# Mutating a minibinder against an ArsR family regulator

The target is a DNA-binding transcriptional ArsR family regulator from Erysipelotrichales.

Target sequence: MQMSFPHIHGHQDDEILDHIANIDDFQIVAKRFDLLSDTTRLKIFWILCHREKCVLELSKMMQITSAAISHHLKALKEAGLILARREKKEVYYQVAESKETKFLHDMIEDLLNIACPGETEQ

Starting minibinder: GEGEEELSEEEFLSIMLSAYMKLLDNSDDLSEFTAENFEANFEAFLEALSEVAGDDFEKISEAAAKRAFRKFLKQFAEFMEALR

All structures and effects described here are model predictions, plausible but unverified by experiment.

## Helix 4 and the target's F33 patch

In round 1, our model estimates that R67Q+K71G+A82Y leaves binding about the same. All three sit in binder helix 4. Q67 still rests against target I114, G71 gives up the contact with target D110, and Y82 stays beside target K99 without the earlier backbone hydrogen bond. These contacts seem to have some slack. The starting sequence remains the working design.

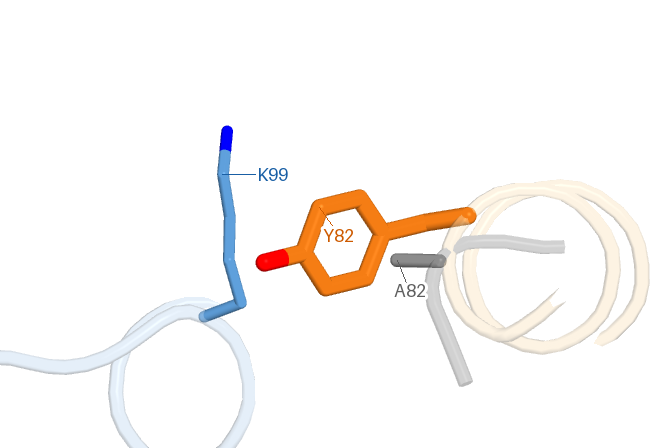
A82Y beside target K99, with the old side chain in gray, the new one in orange and target residues in blue. Each close-up shows one of several predicted models, with close polar atoms joined by dashes; the description keeps to bonds found in a majority of the models.

In round 2, L24W+A82E appears detrimental to predicted binding. In binder helix 1, L24 lies against target F33, whereas the bulkier W24 meets target F26 instead, and binder L17 loses target L36. E82 keeps both the contact and the backbone hydrogen bond with target K99. Poor fit of the tryptophan is a plausible cause, though it is not tested alone. Both mutations are dropped.

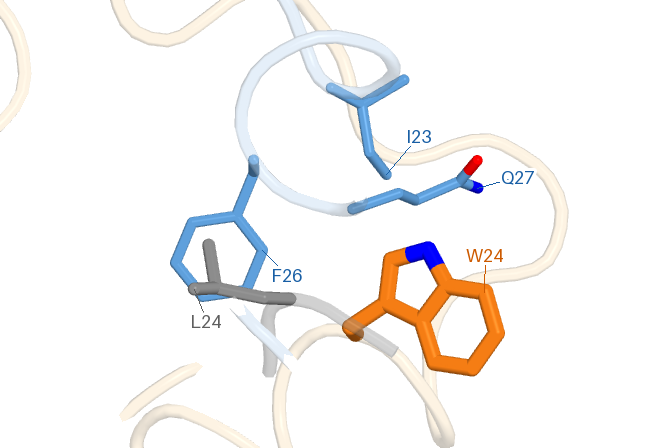
L24W near target I23, F26 and Q27, with the old binder laid onto the new pose.

As a result of L17V+F72N in round 3, predicted affinity falls sharply. The model cannot place the binder reliably, so there are no new contacts to read. In the working design, L17 in helix 1 reaches target F33, L36, L42 and L111, while F72 in helix 4 covers target F33 and M107. Shrinking one and making the other polar probably leaves this hydrophobic patch poorly covered. The pair is discarded.

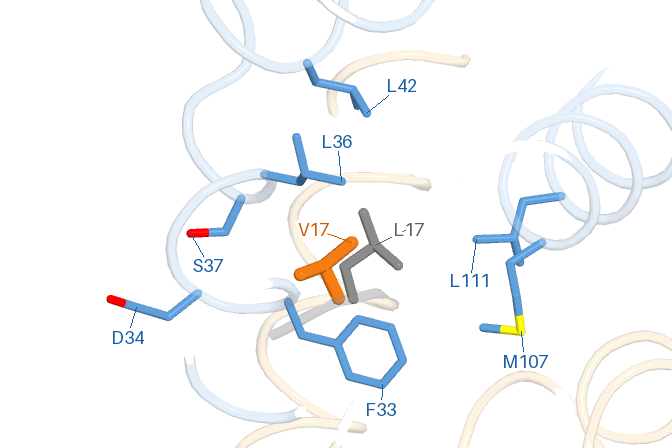
L17V among target F33, L36, L42 and L111, with the variant laid onto the earlier design's pose.

## Along helix 1

As for M16F+M21K in round 4, the binder ends up binding better in the model. F16 keeps methionine's contact with target L111, while binder F12 loses its own. Position 21 moves from target F33 and D34 to A30 and D34. A rigid ring may suit the leucine surface, and a positive lysine the acidic D34, although no salt bridge shows. Neither can be credited separately, and both enter the working design.

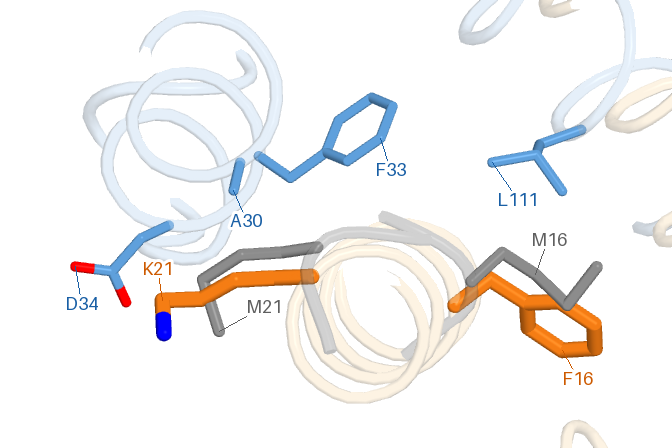
M21K and M16F with target A30, F33, D34 and L111.

Round 5 brings K21R+K71R. It is predicted to hurt binding. R21 forms a salt bridge with target D34 and trades A30 for F33, R71 forms one with target D110, and binder F12 regains target L111. The contacts do not explain the decline, but they show that extra salt bridges are no guarantee of a better design. Both lysines stay.

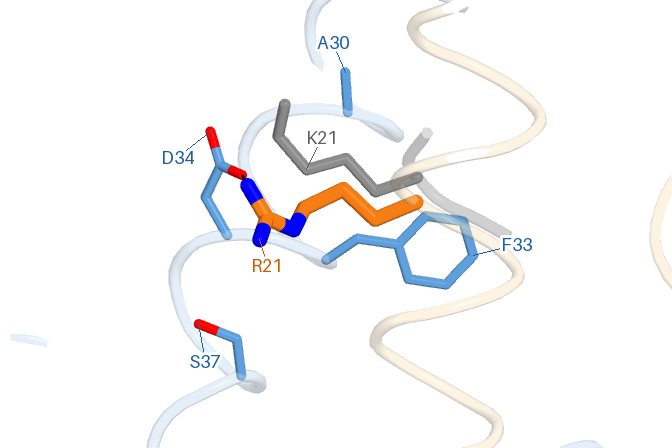
K21R with target A30, F33, D34 and S37.

In round 6, our model estimates that L17V+R84A makes little difference to binding. V17 retains only target L36 from leucine's hydrophobic pocket, and A84, at the binder's C-terminus, loses a faint contact with target N22. Meanwhile binder F12 reaches target L111 and binder S14 hydrogen bonds to target T39, perhaps compensating. Since valine is tolerated here, F72N becomes the likelier culprit in round 3, although the background differs. The working design is unchanged.

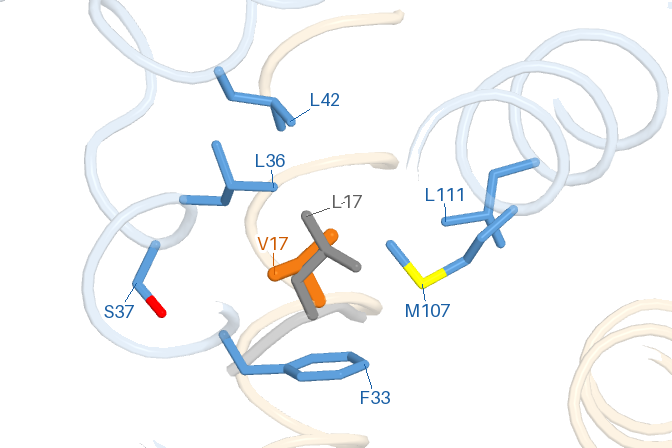
L17V with target F33, L36, S37, L42, M107 and L111.

In round 7, E9P+S31A appears beneficial to predicted binding. At the start of helix 1, E9 lies against target L112, while P9 only grazes L112 and A115. Loop position 31 has no lasting target contact either way. Elsewhere, binder L24 and F76 gain target V29, binder R84 forms a salt bridge with target E15, and binder L83 loses target D25.

Proline often suits a helix's first turn, and here it removes a charge beside hydrophobic residues, so the benefit may be indirect. Both mutations are carried forward.

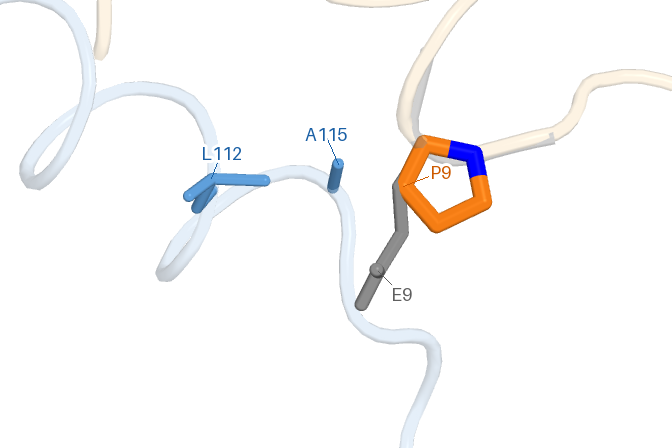
E9P near target L112 and A115, with the old binder laid onto the new pose.

As a result of S14D+R84N in round 8, predicted affinity decreases. In helix 1, S14 hydrogen bonds to the backbone of target S37. D14 loses that bond and merely brushes target S37, D38 and T39, placing a negative charge near the acidic D38. N84 gives up the salt bridge with target E15 and hardly reaches target H19. Binder Y20 gains target L111, but binder L17 loses target L36. Either lost polar interaction could contribute, and neither mutation is kept.

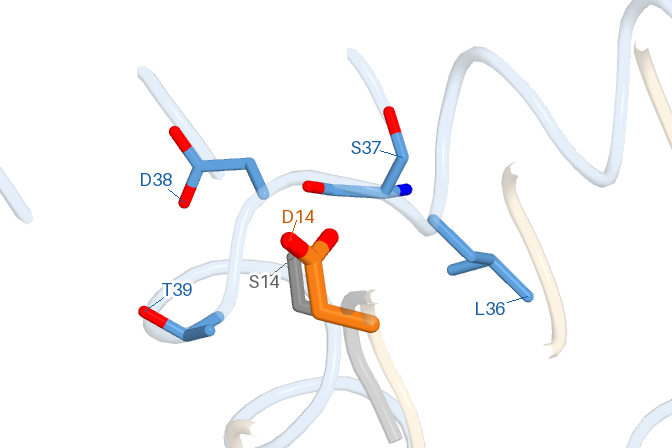
S14D beside target L36, S37, D38 and T39.

## Around the target's F26 and V29

As for L73Y+Q75I+F76P in round 9, the binder ends up binding far worse in the model. Position 73 stays off the interface. Q75 touches target F103 and M107 and hydrogen bonds to target D110, whereas I75 meets only target V29. F76 spans target F26, V29 and F103, and P76 keeps only F103. The binder settles differently, with its L17 leaving target L42 and L111. Proline this far into helix 4 probably distorts it, besides removing an aromatic ring. All three are dropped.

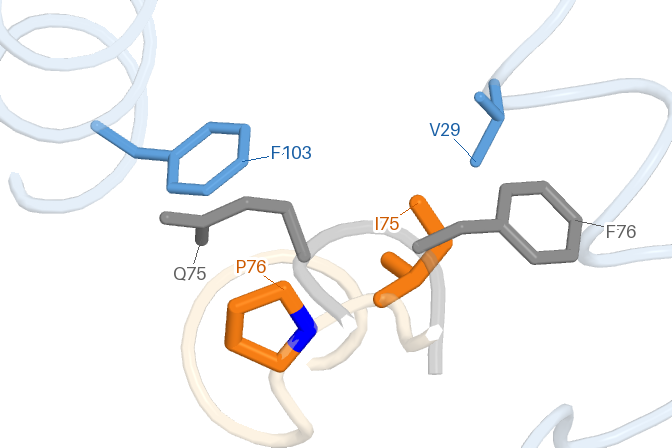
Q75I and F76P with target V29 and F103, with the old binder laid onto the new pose.

Round 10 tries S8T+L30F. It is not expected to change binding appreciably. Both are loop positions, and position 8 has no stable target contact before or after. L30 only skims target F26, while the larger F30 rests on target I23 and F26. Binder L83 regains target D25, and the salt bridge from binder R84 to target E15 disappears. Gains and losses may cancel, and the working design stands.

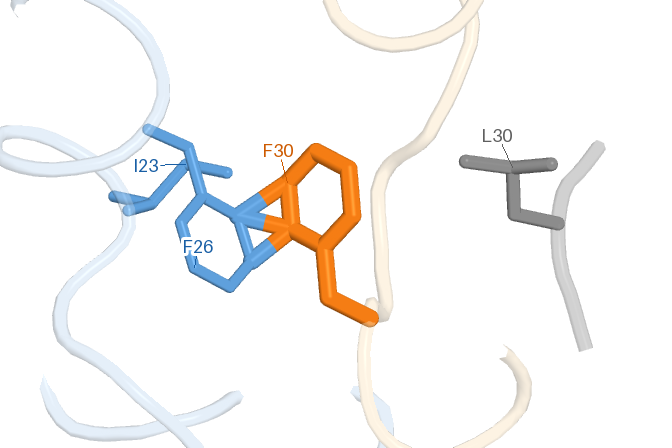
L30F with target I23 and F26, with the old binder laid onto the new pose.

In round 11, our model estimates that L24F+R84Q diminishes binding. F24 touches the same target residues as leucine: V29, A30 and F33. Q84 replaces the salt bridge to target E15 with a hydrogen bond to target H19. Nearby contacts rearrange, with binder L17 trading target L111 for M107, binder Q75 losing target M107 and binder F79 losing target V29. Together with round 2, this suggests that an aromatic ring crowds position 24, though neither round isolates it. The pair is set aside.

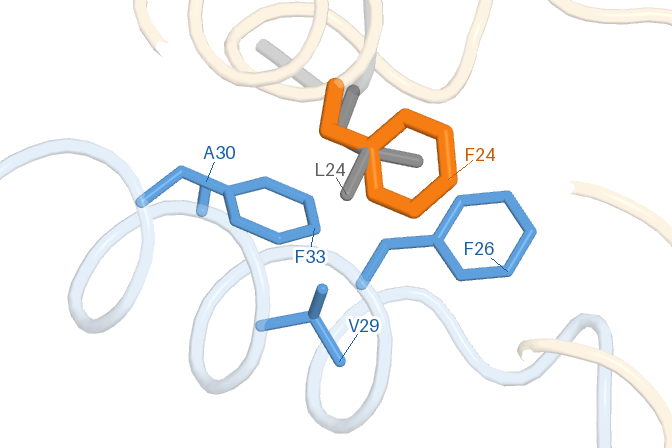
L24F with target F26, V29, A30 and F33.

## The hydrophobic center and its acidic rim

In round 12, L17D+K21D+Q75E appears severely detrimental to predicted binding. No reliable bound arrangement emerges. On the working design's geometry, D17 would bury a charge among target F33, L36, L42 and L111, D21 would face target D34, and E75 would face target D110. Charge burial and repulsion are both likely, and none of the three is kept.

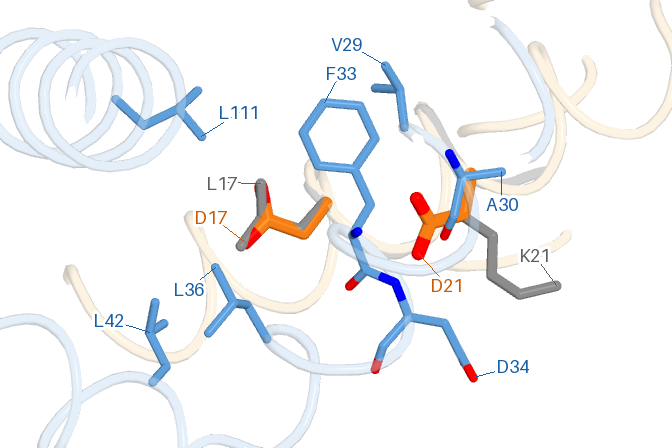
L17D and K21D near target F33, D34, L36, L42 and L111, with the variant laid onto the earlier design's pose.

As a result of L13M+F72N in round 13, predicted affinity drops steeply. In helix 1, M13 keeps leucine's contacts with target L42, I108, L111 and L112. N72 holds target M107 but leaves F33 for L111, the binder moves on the target, and its R84 loses the salt bridge. Both rounds containing F72N fare very badly, which suggests that this site needs a large hydrophobic side chain. The working design keeps L13 and F72.

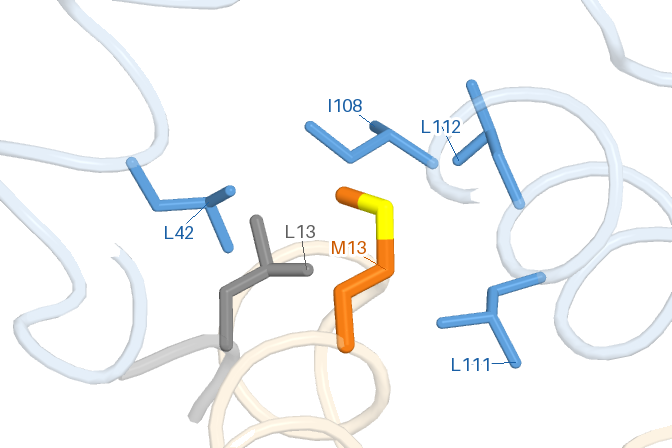
L13M among target L42, I108, L111 and L112.

As for K21M+L24M+F76E in round 14, the binder ends up binding much worse in the model. Its placement is too uncertain to assign contacts. M21 restores the starting residue near target A30 and D34, and M24 keeps a hydrophobic side chain where leucine meets target V29, A30 and F33. F76E is the main suspect, since it replaces the ring against target F26, V29 and F103 with a charge. All three are discarded.

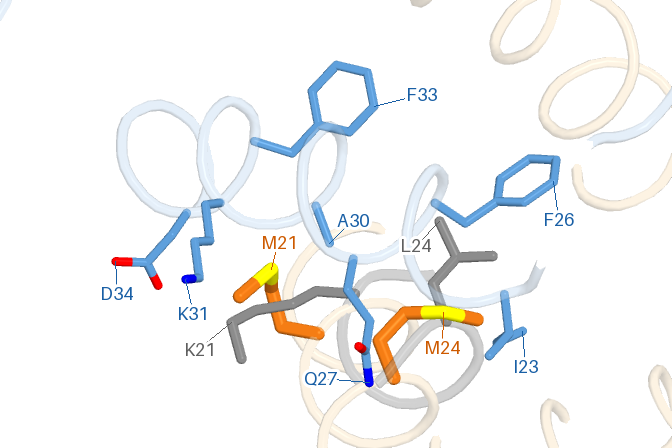
L24M and K21M with target F26, A30, F33 and D34.

Round 15 introduces L17F+L30F+Q75R. It is predicted to help binding. F17 keeps target F33, L36, L42 and L111 and adds S37, M107 and I108, apparently filling the pocket more fully. F30 again reaches target I23 and F26. R75 stays against target F103 and M107 and replaces glutamine's hydrogen bond with salt bridges to target D106 and D110.

The binder repositions, losing the contacts of its E10 with target K43, F76 with target F103 and R84 with target E15. Because L30F brings no net gain alongside S8T in round 10, F17 and R75 are the likelier contributors, but neither is isolated. All three join the working design.

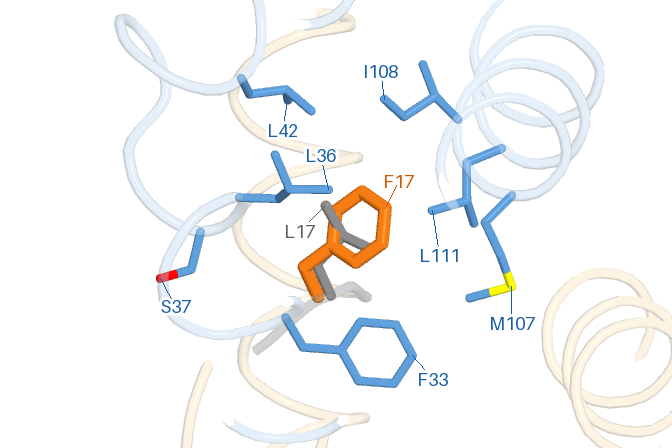
L17F among target F33, L36, S37, L42, M107, I108 and L111.

In round 16, our model estimates that S14Y+Y20V greatly diminishes binding. Y14 lies against target S37 and T39 but lacks serine's hydrogen bond to the S37 backbone. V20 keeps target F33 and loses M107. The binder sits differently: despite some new contacts, its E10 loses target T39, F17 loses target M107 and L24 loses target F33. Extra bulk at a close polar contact and less bulk over the hydrophobic center may both be responsible. Neither mutation is kept.

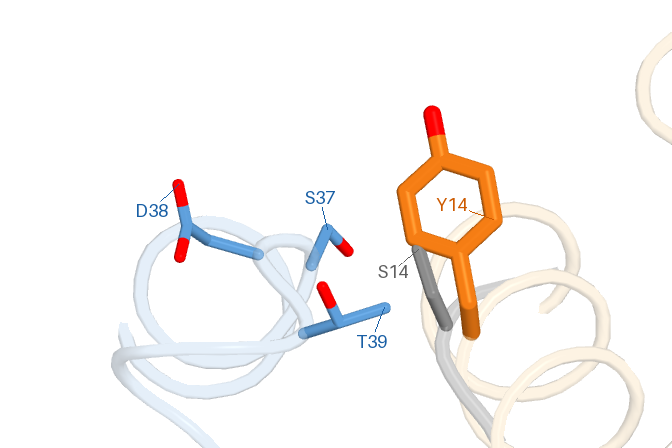
S14Y beside target S37, D38 and T39.

## The whole interface

The best design is the one from round 15, carrying E9P+M16F+L17F+M21K+L30F+S31A+Q75R. It is predicted to bind far better than the start, with a confidently modelled interface.

Final minibinder: GEGEEELSPEEFLSIFFSAYKKLLDNSDDFAEFTAENFEANFEAFLEALSEVAGDDFEKISEAAAKRAFRKFLKRFAEFMEALR

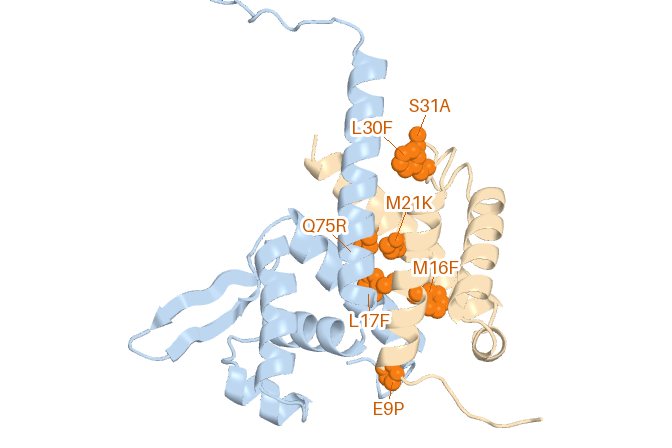
The whole final complex, with the target in pale blue, the binder in pale orange and side chains that differ from the start as orange spheres.

The predictions favor a broad hydrophobic face built from binder helices 1 and 4. Binder L13, F16 and F17 cover the target surface around L42, I108 and L111, although position 17 can tolerate valine. Binder Y20 and F72 supply aromatic rings for target F33 and M107. Binder F76 and F79 cover the stretch from target F26 and V29 to F103, with F30 extending to target I23. At binder position 24, leucine fares better than the aromatic residues tried.

At the rim, the favored binder residues are a small serine at 14 for the target S37 backbone, lysine at 21 beside target D34, arginine at 75 for target D106 and D110, and proline at 9, where helix 1 begins. Most of these preferences are inferred from combined mutations.

The predictions argue against polar or charged residues at binder positions 17, 72 and 76, acids facing the target's aspartates, proline inside helix 4, and extra bulk at 14 or 24. They also give little reason to add salt bridges for their own sake: keeping the hydrophobic center covered appears to matter more.